# Side-chain swaps in a minibinder against an archaeal histone-fold protein

The target was an archaeal protein annotated as containing a transcription factor CBF/NF-Y/archaeal histone domain; the sequence used may be one domain of it.

Target sequence: MEFSISKMKEVMKARTGKRVSREAAEELSADLESKGQEITASAIEIAERKGRVTVRAEDIREALQK

Starting design, an 80-residue minibinder: MSFPEEVENFLNRARNRIRKKFPPGHPDGKDMLDVADFIQELLEEYKNETGSPEKKFRILQTIVISVAVLRTQIRIVEAQ

The binder's third helix ran along a largely hydrophobic surface that included target V11, L28, L32 and I39. Its first helix lay against the target's N-terminal end, and its second met the loop carrying target T54 and R56 and the helix beyond. All structures and outcomes here came from computational prediction, with nothing measured in an assay.

## Round 1: F38→L

Binder F38, in helix 2, rested against target A57, I60 and R61. With leucine in its place, the design was predicted to bind more weakly, and the start remained the running best. The variant could not be placed reliably on the target. Leucine is also hydrophobic, but may cover this patch less well than a broad ring.

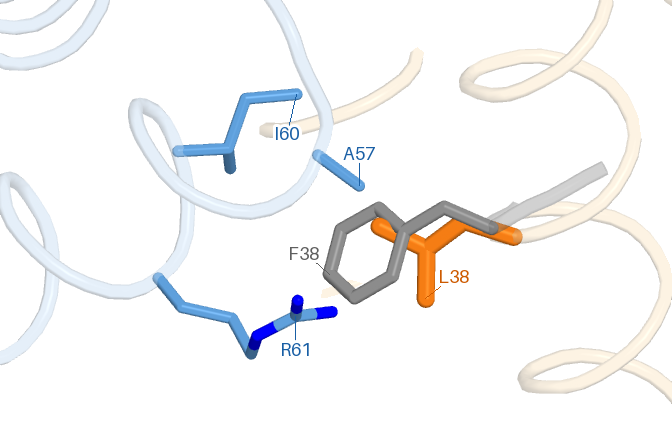
The F38→L swap beside target A57, I60 and R61, with the old side chain in gray, the new one in orange and target residues in blue. Each close-up shows one of several predicted models, with close polar atoms joined by dashes; some don't hold up in repeat predictions, and the text doesn't count them.

## Round 2: N9→S

Binder N9, in helix 1, had no consistent contact with the target. The predicted effect of serine was neutral, and the swap was not kept. Serine found no partner either, which probably explains the tolerance, although binder Q73 lost its contact with target V55.

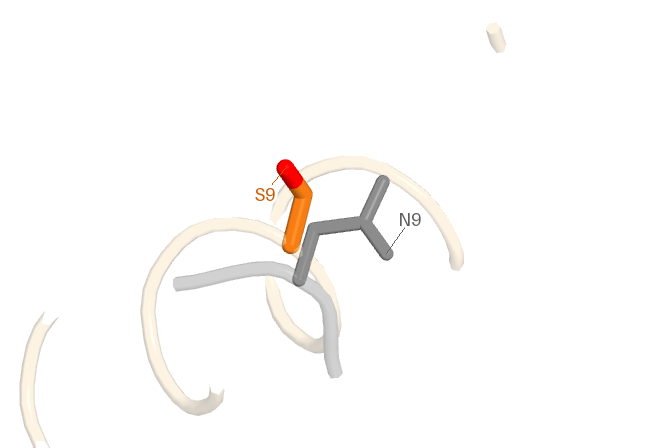
The N9→S swap, with no target residue near enough to be drawn.

## Round 3: I65→T

Binder I65, in helix 3, touched target K35, G36, I39 and L64. The threonine variant was predicted to bind more tightly and became the running best. T65 kept these neighbors except L64, while binder V69 gained target V55. A smaller side chain may have let the helix settle differently, but the contacts gave no clear explanation.

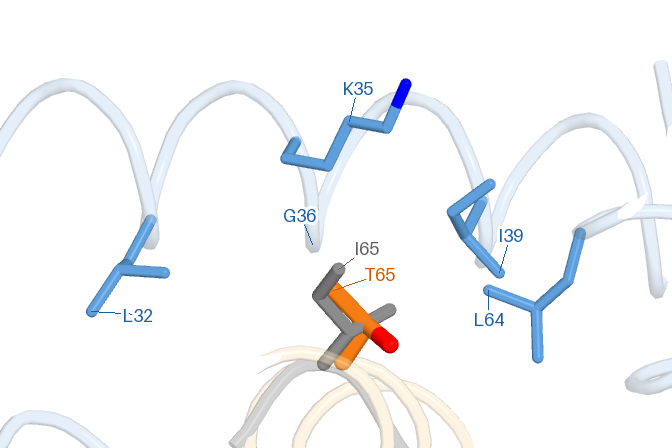
The I65→T swap among target L32, K35, G36, I39 and L64.

## Round 4: V35→T/F57→E/A68→V

Binder V35 lay against target R56 and I60, binder F57 against target V11, R15 and L28, and binder A68 against target G36. The predicted effect was strongly negative, and all three swaps were dropped. No dependable model of the complex emerged. Putting a charge near target V11 and L28 was a plausible cause, though the swaps were not separated.

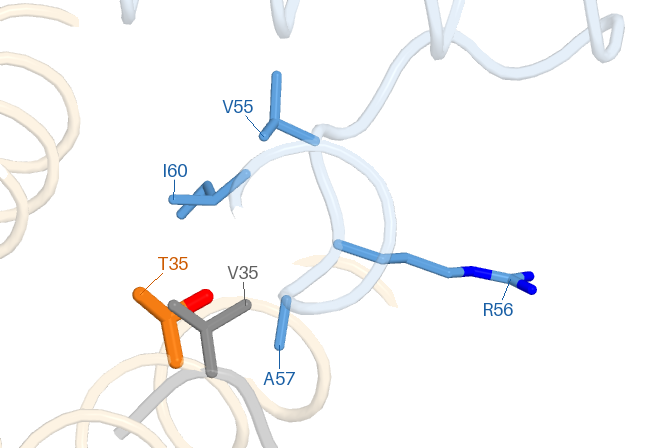
The V35→T swap with target V55, R56, A57 and I60.

## Round 5: F3→I/F38→Y/A68→M

Binder F3 touched the target's own F3, binder F38 met target A57, I60 and R61, and binder A68 faced target G36. Together the swaps had a positive predicted effect and entered the running best.

I3 and Y38 kept their predecessors' partners, while M68 stretched across target E33, G36 and Q37. Binder L60 gained target F3 and binder S66 gained target I60, but binder V64 lost target L32. Methionine may have filled the open space over the target's glycine, although no single swap could be credited.

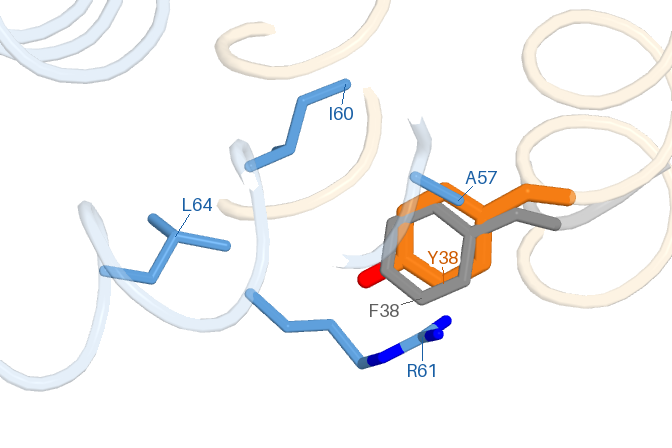
The F38→Y swap with target A57, I60, R61 and L64.

## Round 6: L60→D

Binder L60, in helix 3, sat against target F3 and V11. The aspartate variant was predicted to bind much more weakly and was set aside. Its position on the target was uncertain. Burying a carboxylate between nonpolar side chains would probably cost its hydration with little in return.

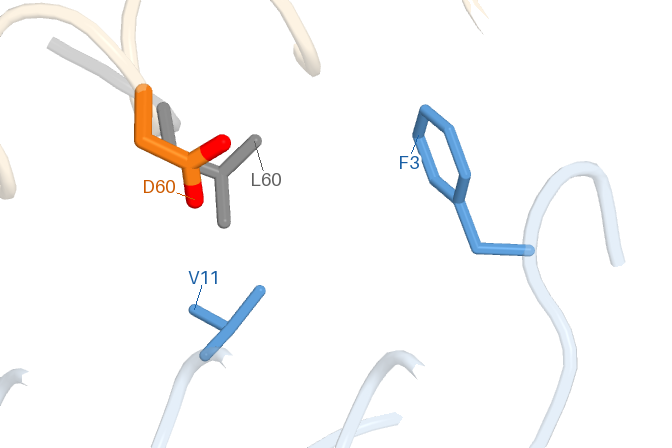
The L60→D swap beside target F3 and V11.

## Round 7: D31→K

Binder D31, in helix 2, formed a salt bridge with target R56. Reversing its charge had a strongly negative predicted effect, so D31 stayed. No reliable binding arrangement was found. Lysine likely replaced an attraction to the arginine with a repulsion.

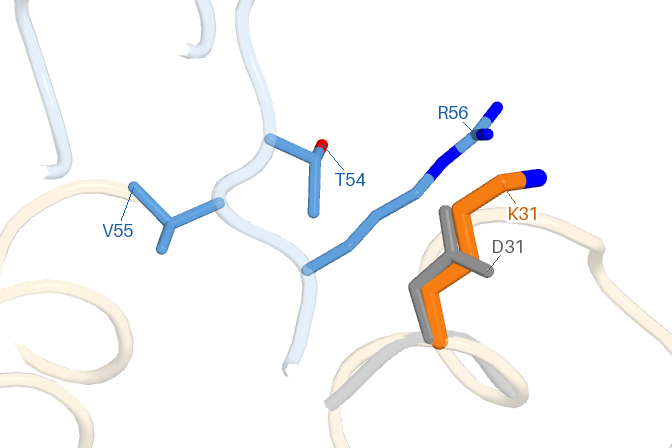
The D31→K swap near target T54, V55 and R56.

## Round 8: Y38→E

Binder Y38 covered target A57, I60 and R61. With glutamate, the design was predicted to bind far more weakly, and tyrosine was retained. The modelled complex was too uncertain to read. Although glutamate could in principle pair with target R61, this result and round 1 suggested that the site favored an aromatic ring.

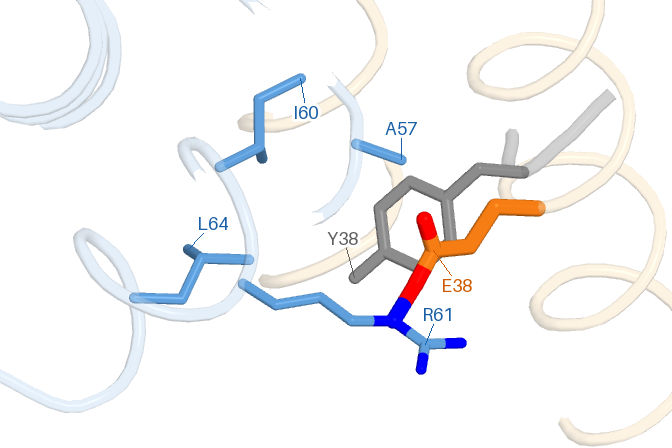
The Y38→E swap facing target A57, I60, R61 and L64.

## Round 9: L60→F

In the running best, binder L60 still contacted target F3 and V11. The predicted effect of phenylalanine was strongly positive, and it was carried forward. F60 held both partners and also reached target M8, while binder P53 picked up target R15. The larger ring probably filled a hydrophobic pocket more completely, consistent with aspartate's poor showing there.

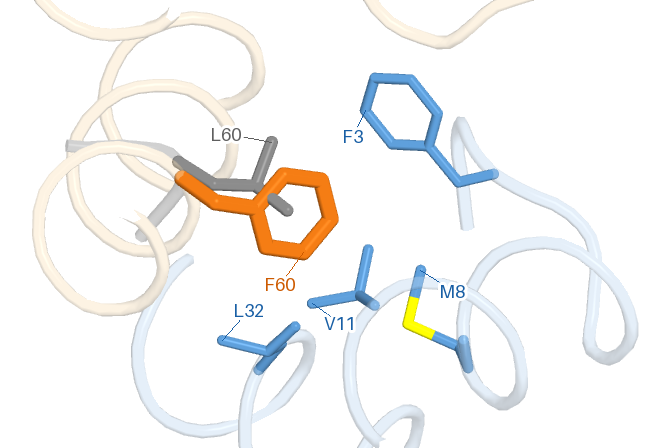
The L60→F swap among target F3, M8, V11 and L32.

## Round 10: S2→T/Q73→M

Binder S2 only grazed target K7, while binder Q73 lay against target V55 and hydrogen-bonded to its backbone. The variant was predicted to bind more weakly and was not kept. T2 remained peripheral, and M73 touched target I44, T54 and V55 without the hydrogen bond. The wider contact may not have repaid the lost bond, though T2 could also have contributed.

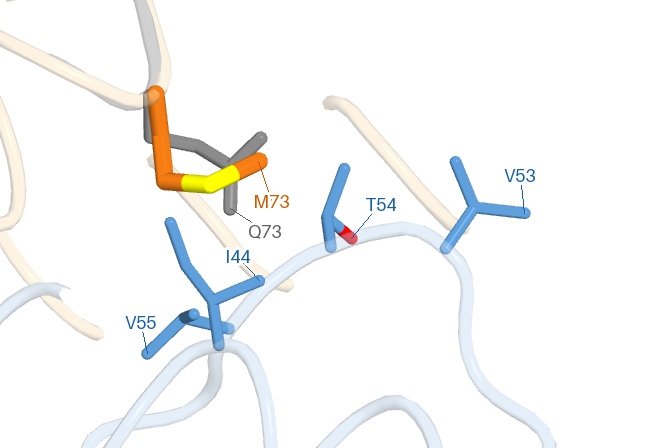
The Q73→M swap with target I44, V53, T54 and V55.

## Round 11: M32→L/Q73→Y

Binder M32 leaned on target T54, next to where binder Q73 bonded to the backbone of target V55. This pair had a strongly negative predicted effect, leaving the running best unchanged.

L32 made no lasting contact, and Y73 met target I44 and V55 without the hydrogen bond. Binder Y38 also lost target I60, while binder F10 gained target E2. Loosening two holds on the same target loop was a likely cause, but each swap's share was unknown.

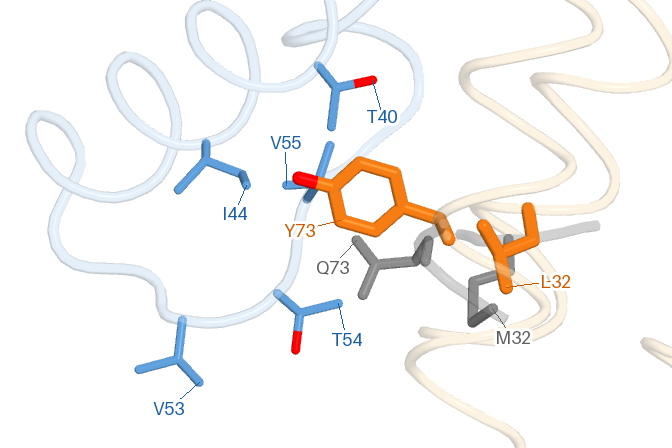
The M32→L and Q73→Y swaps with target T40, I44, V53, T54 and V55.

## Round 12: T65→I/V67→G

Binder T65 touched target K35, G36 and I39, and binder V67 touched target E2. The variant was predicted to bind more tightly and took over as the running best.

The restored I65 regained target L64, G67 merely brushed target M1, and binder Y38 lost target I60. These contacts did not settle the reason. Threonine had outranked isoleucine in round 3, so the gain may have come from G67 or from the changed surroundings of position 65.

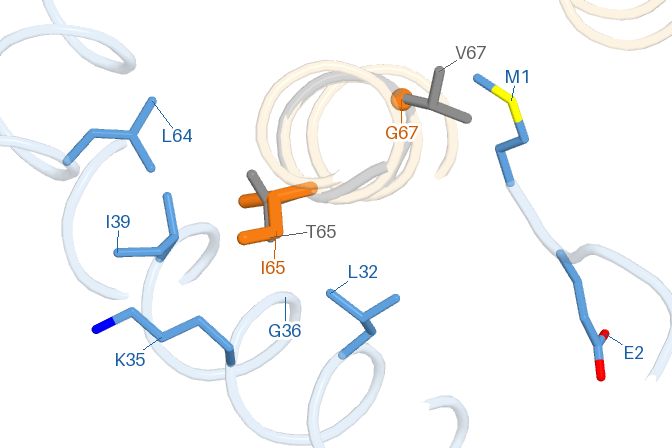
The T65→I and V67→G swaps with target M1, E2, L32, K35, G36, I39 and L64.

## Round 13: E6→G

Binder E6, in helix 1, rested on target F3. Glycine left predicted binding about the same and was not adopted. G6 had only a faint contact with target F3, and binder I65 lost target L64. The glutamate side chain apparently contributed little.

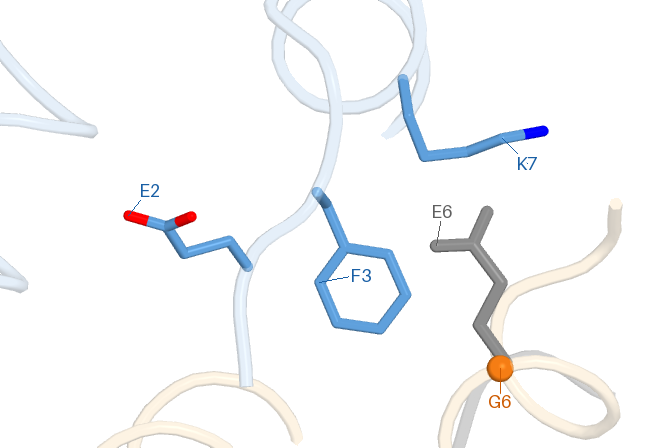
The E6→G swap near target E2, F3 and K7.

## Round 14: F57→D/F60→A

Binder F57 covered target V11, R15 and L28, and binder F60 covered target F3, M8 and V11. With both rings replaced, the design was predicted to bind much more weakly and was discarded.

D57 formed a salt bridge with target R15, but A60 had no stable partner. Binder I3 lost target F3 and K7, and binder P53 lost target R15, while binder E6 and D31 gained target K7 and T54, respectively. The new charge pair seemingly could not make up for the missing hydrophobic packing.

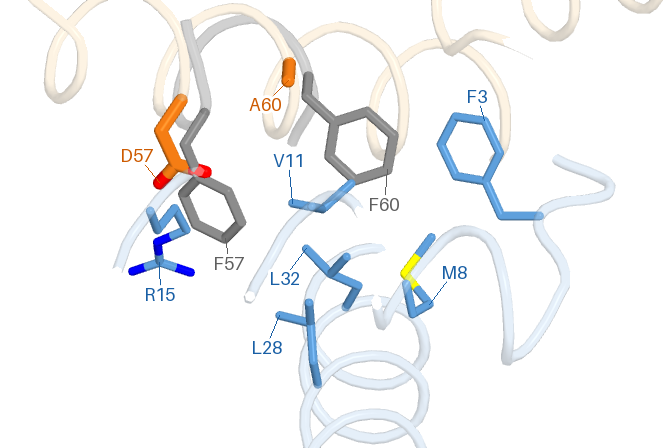
The F57→D and F60→A swaps with target F3, M8, V11, R15, L28 and L32.

## Round 15: F60→E

Binder F60 occupied the site lined by target F3, M8 and V11. For glutamate the predicted effect was strongly negative, so F60 remained. The variant had no trustworthy placement. As with aspartate, a charge was probably too costly in this nonpolar pocket.

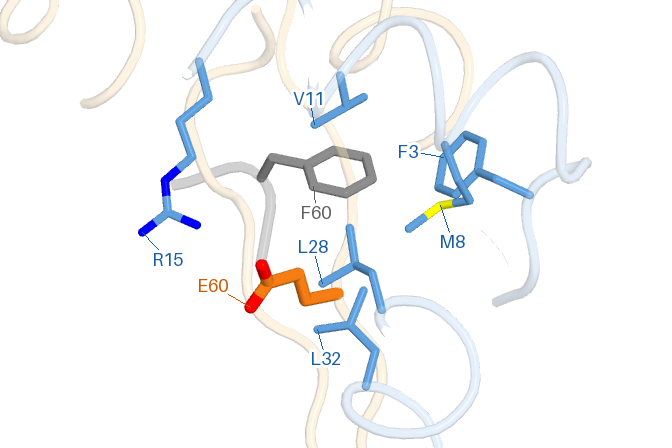
The F60→E variant laid onto the earlier design's pose, with target F3, M8, V11, R15, L28 and L32.

## Round 16: E6→K

Binder E6 still lay against target F3. The charge reversal had a neutral predicted effect and was not carried forward. K6 touched target E2 and F3 and hydrogen-bonded to the backbone of E2. Meanwhile, binder M1 lost its backbone hydrogen bond to target K7, and binder V64 and I65 lost target L32 and L64, respectively. Gains and losses may have cancelled, or the position may simply have mattered little.

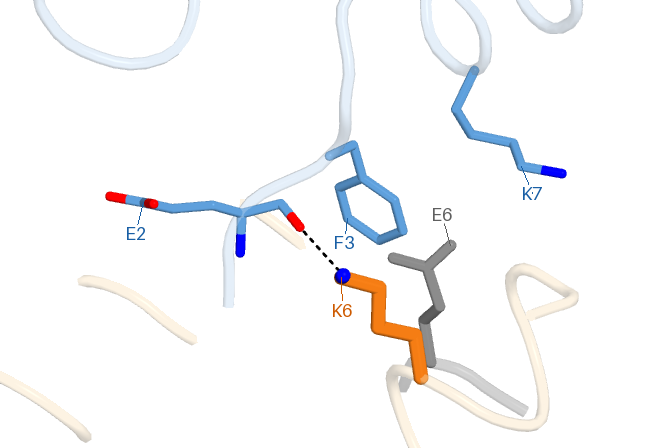
The E6→K swap beside target E2, F3 and K7.

## Round 17: E6→K/I65→V

Binder E6 contacted target F3, and binder I65 contacted target K35, G36, I39 and L64. Predicted binding was essentially unchanged, and the running best stood. K6 repeated its round 16 contacts, V65 kept all of isoleucine's partners but target L64, and binder S66 lost target I60. Since E6→K alone was also neutral, valine appeared to be an adequate substitute.

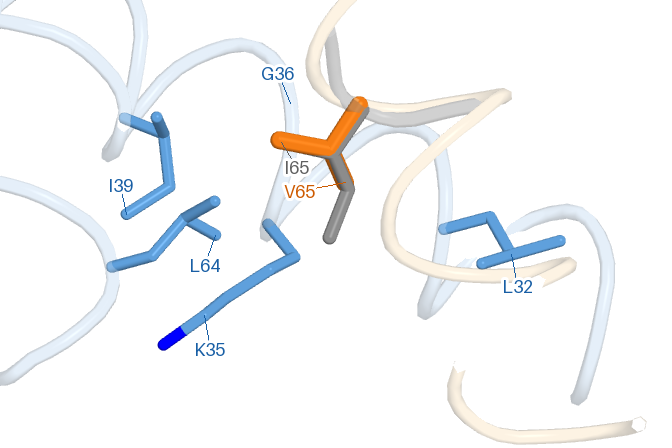
The I65→V swap among target L32, K35, G36, I39 and L64.

## The overall best

The round 12 design ranked highest. It had a confidently modelled interface and was predicted to bind far more tightly than the start, from which it differed by F3→I/F38→Y/L60→F/V67→G/A68→M.

Final sequence: MSIPEEVENFLNRARNRIRKKFPPGHPDGKDMLDVADYIQELLEEYKNETGSPEKKFRIFQTIVISGMVLRTQIRIVEAQ

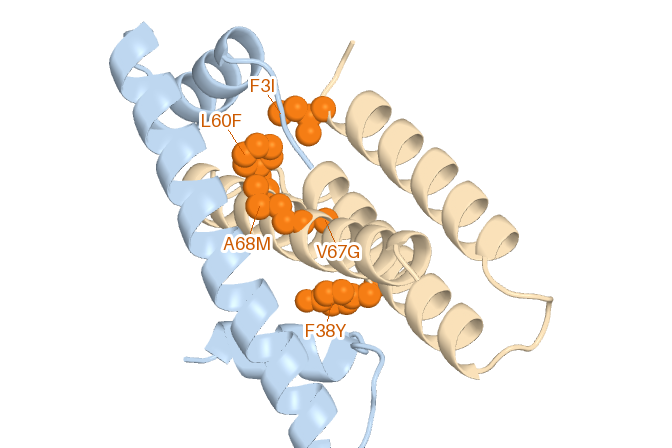
The final complex, with the target in pale blue, the binder in pale orange and side chains that differ from the start as orange spheres.

## What this target wants from a binder

The predictions most clearly favored phenylalanine at binder position 60, against target F3, M8 and V11. They also favored an aromatic ring at binder 38, over target A57 and R61, and aspartate at binder 31, opposite target R56.

On the weaker evidence of combined swaps, they favored binder F57 over target V11 and L28, binder M68 over target G36, and binder M32 and Q73 on the target's T54–V55 loop, with glutamine supplying a hydrogen bond to the backbone. Binder I3 and G67 likewise came only within favorable combinations. Binder position 65 accepted isoleucine, valine or threonine depending on context, and positions 6 and 9 tolerated the swaps tried.

The predictions argued against acidic residues at binder 38, 60 and probably 57, lysine at 31, and probably trading the hydrogen bond at 73 for extra nonpolar contact.